# Mutating a helical minibinder against an exonuclease family protein

The starting design was a 65-residue minibinder that laid its first and third helices against an exonuclease family protein from Betaproteobacteria. Every structure here, like every gain, loss or tie, was computed rather than measured.

Target sequence: MAEALPVFLDVEASGFGAGSYPIEVGCILPDGRTICCLVRPPADWRHWDQSAEAVHHITREVLMQHGLPIEDVVCRLDEALRGKDVFSDAWGNDYAWISRLYDEAGRVPRFHLRSLRELLSESQAARWHEVKKEVSDELRTTRHRASNDARVLQAAYARLCAEPKPVCSGPQ

Starting design: NEFIREVIRKFFAATGEAIKRFGFSVEELEAIAKRVEEAGPKTYEDVMELLNDLLAELHLRKRRQ

Computed backbone of the complex, before any changes:
Amino acid sequence: MAEALPVFLDVEASGFGAGSYPIEVGCILPDGRTICCLVRPPADWRHWDQSAEAVHHITREVLMQHGLPIEDVVCRLDEALRGKDVFSDAWGNDYAWISRLYDEAGRVPRFHLRSLRELLSESQAARWHEVKKEVSDELRTTRHRASNDARVLQAAYARLCAEPKPVCSGPQ
Amino acid sequence: NEFIREVIRKFFAATGEAIKRFGFSVEELEAIAKRVEEAGPKTYEDVMELLNDLLAELHLRKRRQ
């Protein structure tokens, strides 16, 4: 019997490297509802990678004009995710970006950010990137919005769970 | 493998303080970097993927102690 799907989270950032910061946080809940928060950066968050902008198409001006204050972002995340295990594909990066977001708000997350790898057997992990790409191509999403990326993670996980178990002789 | 080293440097510049809060030692992070260099990934995405996978493995191991 299938269990409820895990909560997945993805973060879009100003780029990579020193000073990078979150610009959008997306989550998908077990029932398929999504949360997507565009983040208004504080003035001292100045990092900007032009190659990242070429992918996500979000300018810093859009963030300043339309992003939510960080306090509102963390409140929304905590309300939706309180007490839950939340799974991320790029855990190291996402943990760091979520930490920066919460540090700015002066708060601690009310959820547990864990690696999506904890959900996968070795054989599933070996197939993860192939299946994720298949799902992404099928959804025809070229926009790197965090909620769309989180939806891809959920669908890819569900696909792996629906596959027949490999023949396995080892203990679990 | 100057390419791999530069990607690793950027990764830890972006993540290192946060990751250290989990109690990862400098030695553990350096060991992860060495494993990535030895594996020899060819693209930026492959380097990032391996870094995140190894951190997740270490994090899980430390939680179980």

Binder helix 1 ran from the target's F16–A18 loop along the helical surface spanning W91 to D103. On helix 3, Y44 and M48 lay against target F16, N52 hydrogen-bonded to target G92 and N93, and E49, D53 and R63 met target H129, R117 and E118, respectively. Each round mutated the best design so far, called the template.

## Round 1: A56G

A56G was expected to leave the complex about as strong as before. Alanine and glycine on helix 3 both only grazed target S115, suggesting that the methyl group contributed little. The starting design remained the template.

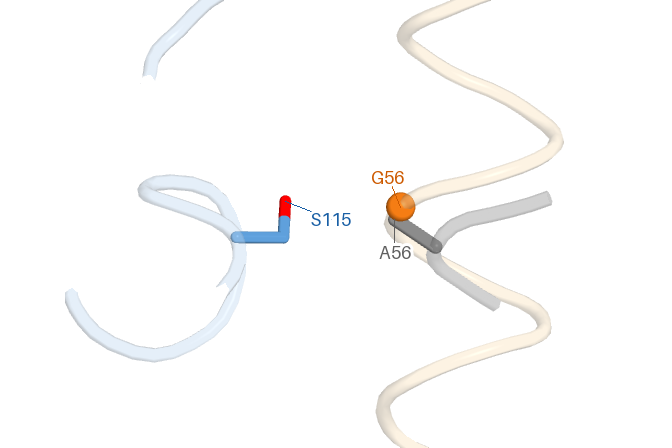
A56G beside target S115, with the old side chain gray, the new one orange and target residues blue. In every panel, a dashed line is a polar contact in that particular model; only those that persist from model to model count as bonds in the text.

## Round 2: R21Y

R21Y registered as a predicted step back from the template. The helix 1 arginine had formed a salt bridge with target D103, which neutral tyrosine cannot make. The variant could not be placed reliably, so the cause stayed uncertain.

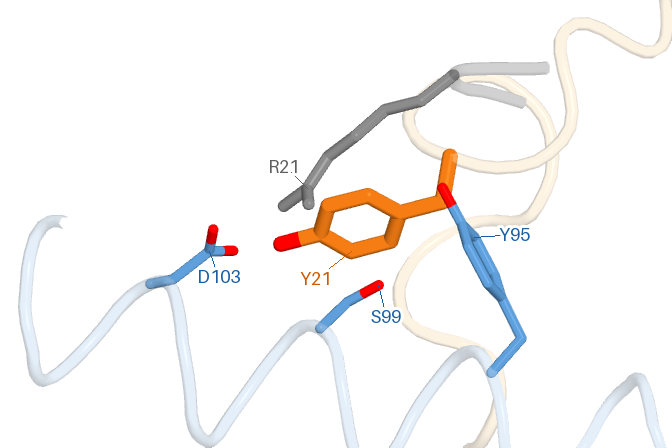
R21Y laid onto the template's pose, with target Y95, S99 and D103.

## Round 3: Y44L

Against this target, Y44L made for a far better predicted binder and became the template. Both side chains rested on target F16, but an aliphatic group on helix 3 may have fitted that loop more easily than a broad, rigid phenol. Elsewhere, binder R21 traded its bridge to target D103 for a hydrogen bond to Y95.

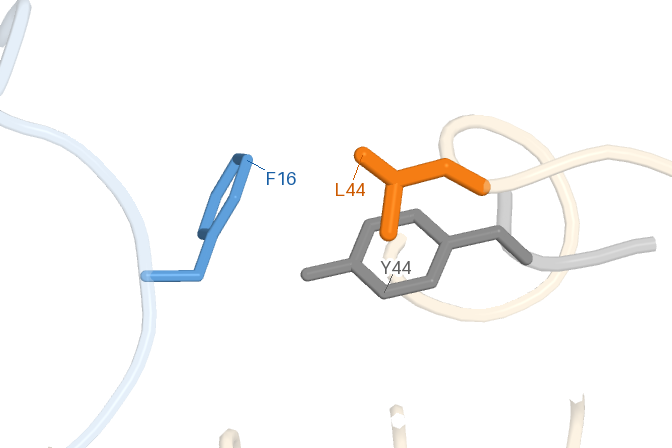
Y44L beside target F16.

## Round 4: N52S

With N52S, modelled binding fell sharply. The helix 3 asparagine had touched target A90 and hydrogen-bonded to the backbone of G92 and N93, as well as to the N93 side chain. The variant had no dependable pose; serine was probably too short to replace an amide that both donates and accepts hydrogen bonds.

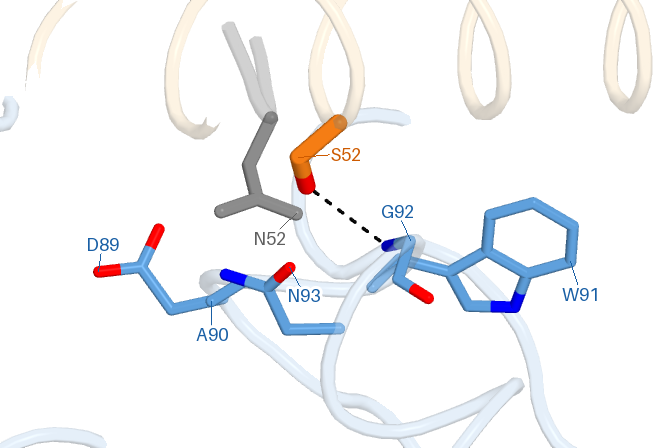
N52S with target D89, A90, W91, G92 and N93.

## Round 5: D53A+L60V+R63Q

The binder bearing D53A+L60V+R63Q was predicted to fall far short of the template. Along helix 3, A53 lost the salt bridge to target R117 and Q63 lost the one to target E118, while V60 still touched E118. Removing two charge pairs was a plausible cause, though no mutation was isolated.

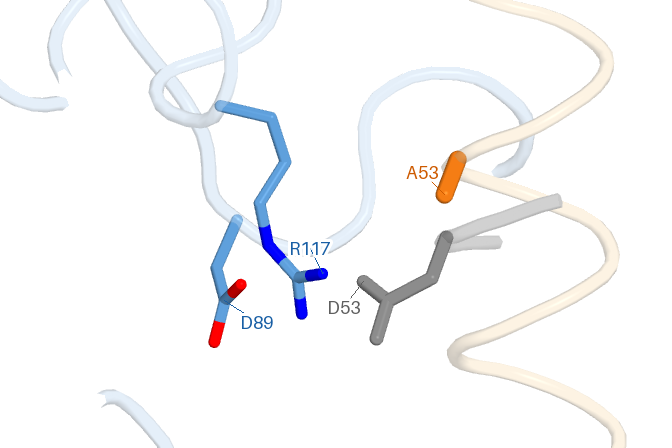
D53A with target D89 and R117.

## Round 6: E17R+A18L+L60I

E17R+A18L+L60I was expected to strengthen the complex, and all three were carried forward. On helix 1, E17 had lacked a stable partner, whereas R17 reached target S99 and paired with D103. Binder L18 covered target W91, G92 and Y95, where alanine had met Y95 and A96. On helix 3, I60 added target R117 to the existing E118 contact. The credit belonged to the combination.

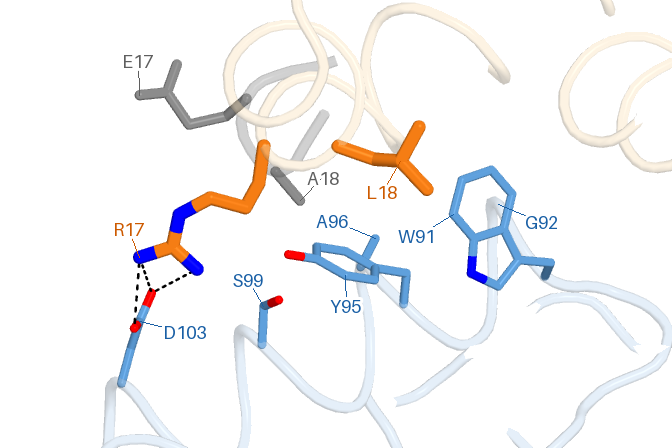
A18L and E17R with target W91, G92, Y95, A96, S99 and D103.

## Round 7: T15S+R17P+L55F

T15S+R17P+L55F came out as a predicted regression. Binder S15 only brushed target G92, where threonine had packed, and P17 gave up the bridge to target D103. On helix 3, F55 remained as marginal to target W91 as leucine had been. Proline, lacking a backbone NH, may also have disturbed helix 1.

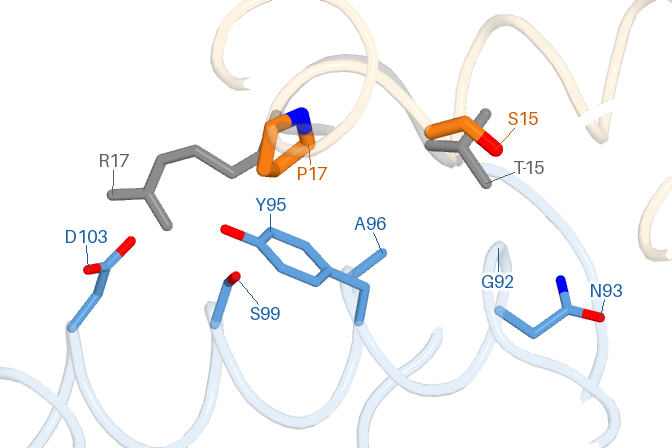
R17P and T15S with target G92, N93, Y95, A96, S99 and D103.

## Round 8: L18A

The reversion L18A made for an essentially unchanged binder in the prediction. Alanine kept the helix 1 contact with target Y95 but let go of W91 and G92, so leucine's extra reach appeared dispensable here. The template kept L18.

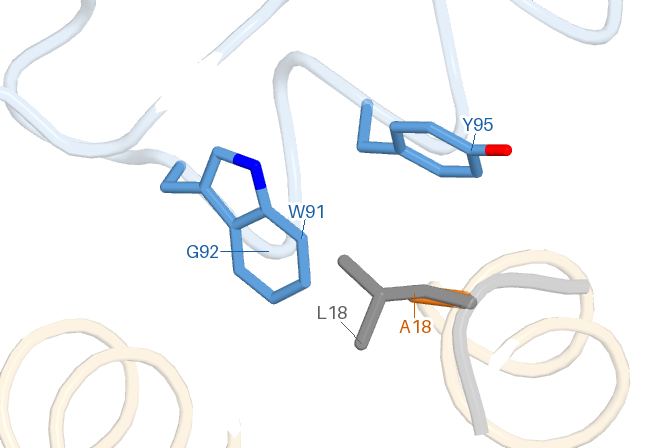
L18A with target W91, G92 and Y95.

## Round 9: K10E+E49Q+H59P

After K10E+E49Q+H59P, computed binding dropped far below the template's. Binder K10 had skimmed the target's G17–A18 loop, E49 had hydrogen-bonded to target H129, and H59 had leaned on target W91. No trustworthy pose emerged. Proline within helix 3 was a natural suspect, but its effect could not be separated from the two charge changes.

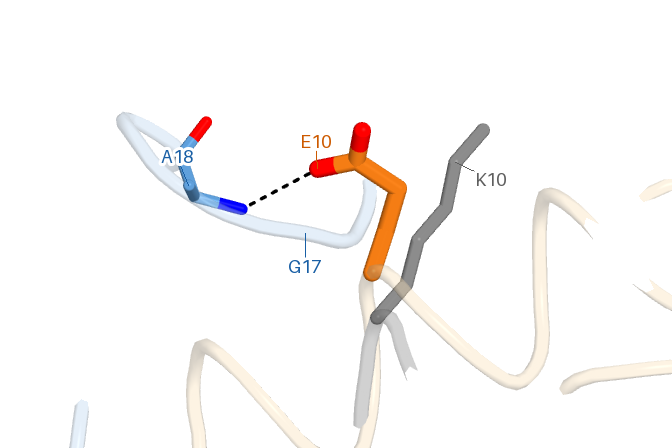
K10E with target G17 and A18.

## Round 10: E49A+D53P+A56L

The design carrying E49A+D53P+A56L was predicted to underperform the template by a wide margin. Binder E49 and D53 had hydrogen-bonded to target H129, while D53 and A56 had engaged target R117. The variant's placement was uncertain, but stripping two carboxylates while adding proline and bulk could well have disrupted this face of helix 3.

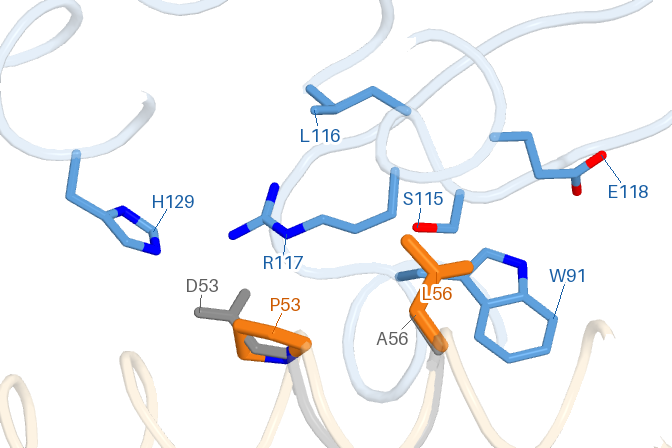
A56L and D53P laid onto the template's pose, with target W91, S115, L116, R117, E118 and H129.

## Round 11: L44K

L44K was expected to make little difference to the complex, and L44 stayed. Lysine preserved the contact with target F16 and added a salt bridge to target D49, without evident benefit. Its methylene chain probably stood in for leucine, consistent with this site preferring an aliphatic chain to tyrosine.

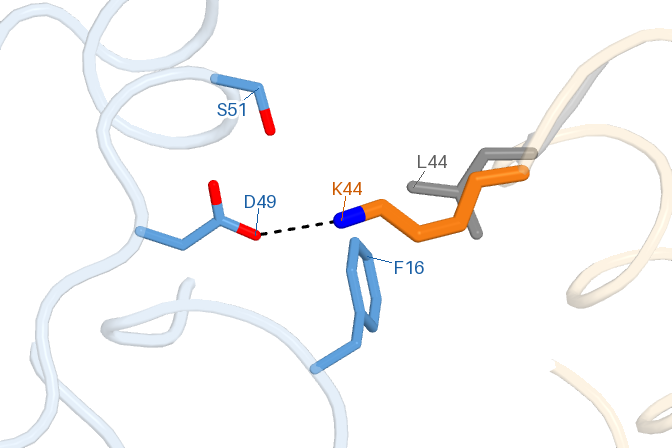
L44K with target F16, D49 and S51.

## Round 12: T15N+F22L+R63Q

T15N+F22L+R63Q was a large predicted setback. On helix 1, N15 lost threonine's packing against target G92, and L22 retained target W91 but not Y95. On helix 3, Q63 forfeited the bridge to target E118. Binder N52 also lost a hydrogen bond to target N93, leaving several possible causes.

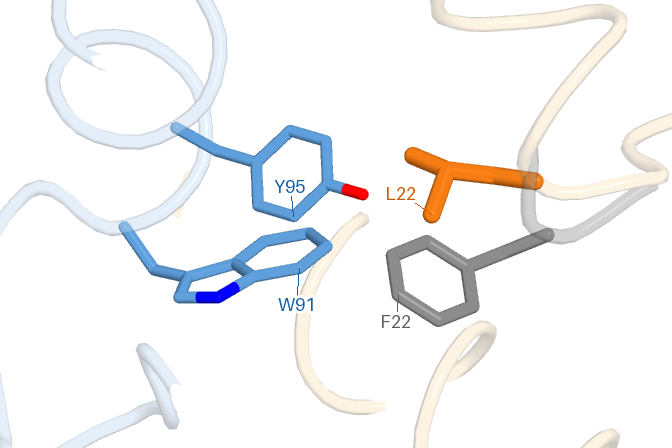
F22L with target W91 and Y95.

## Round 13: N52T

N52T made for a far worse modelled binder. Threonine still sat against target A90, but asparagine's hydrogen bonds to G92 and N93 were gone. Occupying the site was apparently insufficient without the amide's reach and geometry.

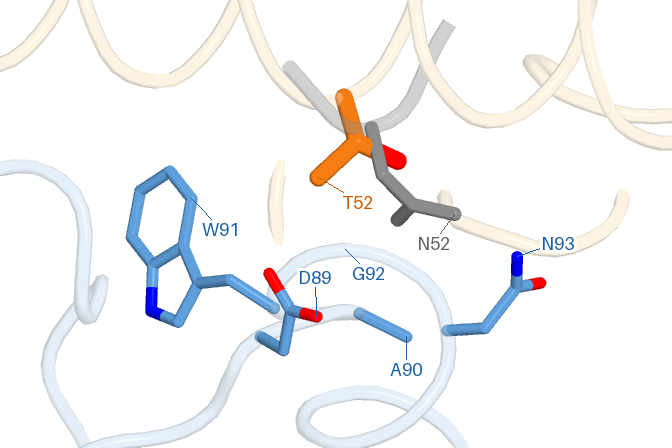
N52T with target D89, A90, W91, G92 and N93.

## Round 14: N52S

When N52S recurred on the current template, predicted binding again moved steeply downward. As in round 4, no reliable pose replaced the one in which asparagine bonded to target G92 and N93. The mutations adopted since had not made serine tolerable.

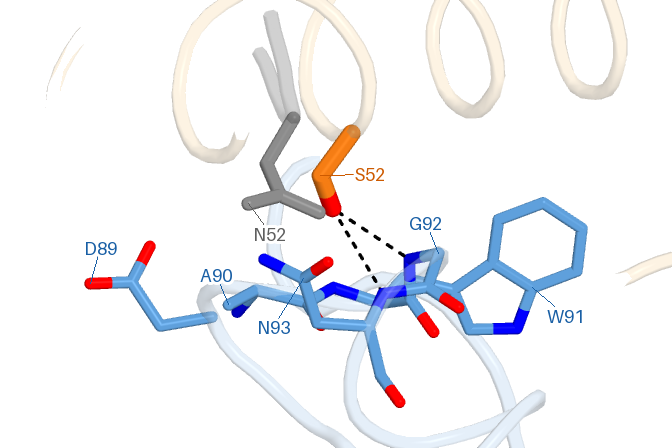
N52S beside target D89, A90, W91, G92 and N93.

## Round 15: T15H

The binder with T15H was predicted to trail the template. Where the helix 1 threonine had simply rested on target G92, histidine hydrogen-bonded to both G92 and N93. However, binder F11 lost its packing against target N93, and binder N52 lost a hydrogen bond to that residue. Histidine may have competed for a site already well served.

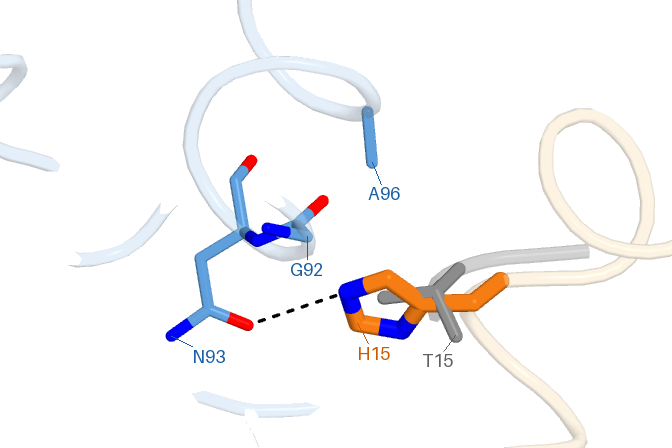
T15H with target G92, N93 and A96.

## Round 16: R17A

R17A was expected to leave binding roughly where it stood, and the template kept R17. Alanine surrendered both the contact with target S99 and the bridge to D103. That helix 1 charge pair seemed to be worth little, perhaps because exposed charges are already well solvated.

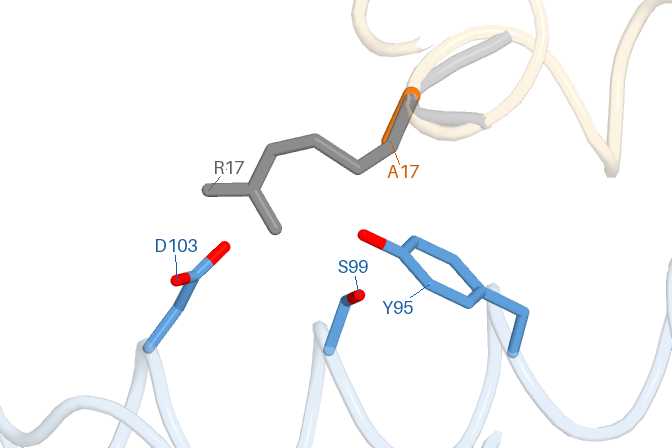
R17A with target Y95, S99 and D103.

## Round 17: E57D

E57D was a predicted improvement and became the template. Glutamate had made no lasting target contact, whereas aspartate lay against target R117 and formed a salt bridge, as binder A56 lost its contact there. The shorter side chain probably held the same charge in a more useful position, one helical turn from binder D53.

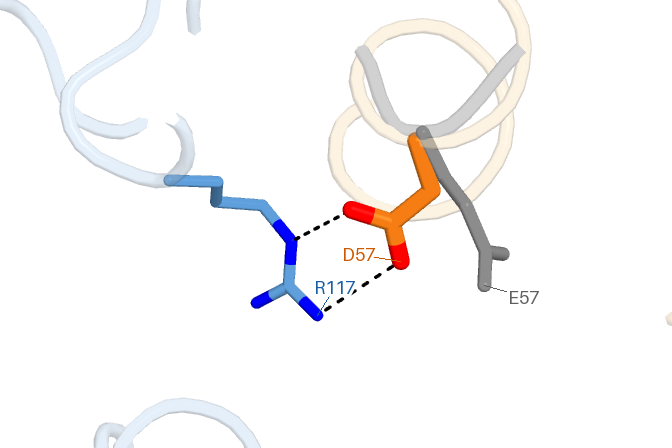
E57D beside target R117.

## Round 18: V7I+A14N+K42E

V7I+A14N+K42E made for much the same predicted binder and was not adopted. On helix 1, I7 lost valine's contact with target F16, while N14 stayed against target G17 and added a hydrogen bond to S20. Binder loop position 42 had no consistent partner with either charge. The effects may have been small or offsetting.

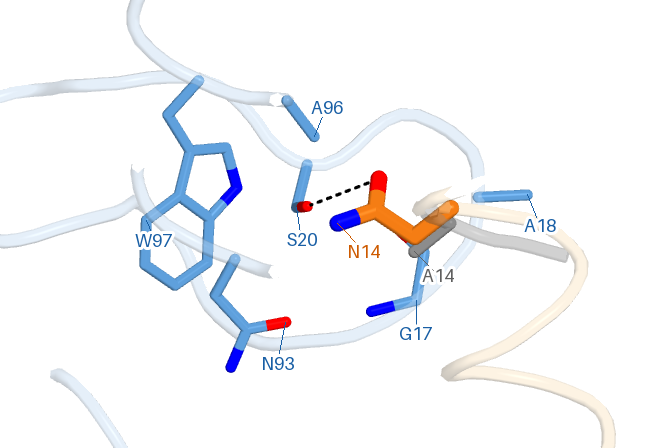
A14N with target G17, A18, S20, N93, A96 and W97.

## The final design and what the target wants

The best design came from round 17 and carried E17R+A18L+Y44L+E57D+L60I. It was predicted to bind far better than the start, with a confidently modelled interface.

Final design: NEFIREVIRKFFAATGRLIKRFGFSVEELEAIAKRVEEAGPKTLEDVMELLNDLLADLHIRKRRQ

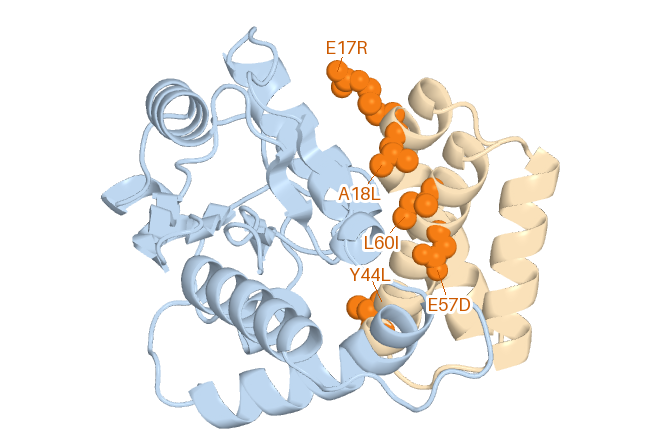
The whole final complex, with the target pale blue, the binder pale orange and side chains that differ from the start as orange spheres.

The predictions most clearly favored asparagine at binder position 52, hydrogen-bonded to target G92 and N93, and an aliphatic chain at 44 against target F16, where leucine and lysine served about equally. They also favored aspartate over glutamate at 57, facing target R117, and threonine over histidine at 15, beside target G92.

On evidence from combined mutations only, they favored keeping binder D53 and R63 paired with target R117 and E118, and aromatic F22 across target W91 and Y95. Binder positions 17 and 18 each tolerated alanine separately, and isoleucine at 60 was never tested alone.

The predictions argued against serine or threonine at 52 and tyrosine at 21 or 44. Every variant with a new proline in an interface helix also fared worse, though always alongside other mutations. An added hydrogen bond or salt bridge did not reliably raise predicted binding, and the favored designs all preserved the network around binder N52.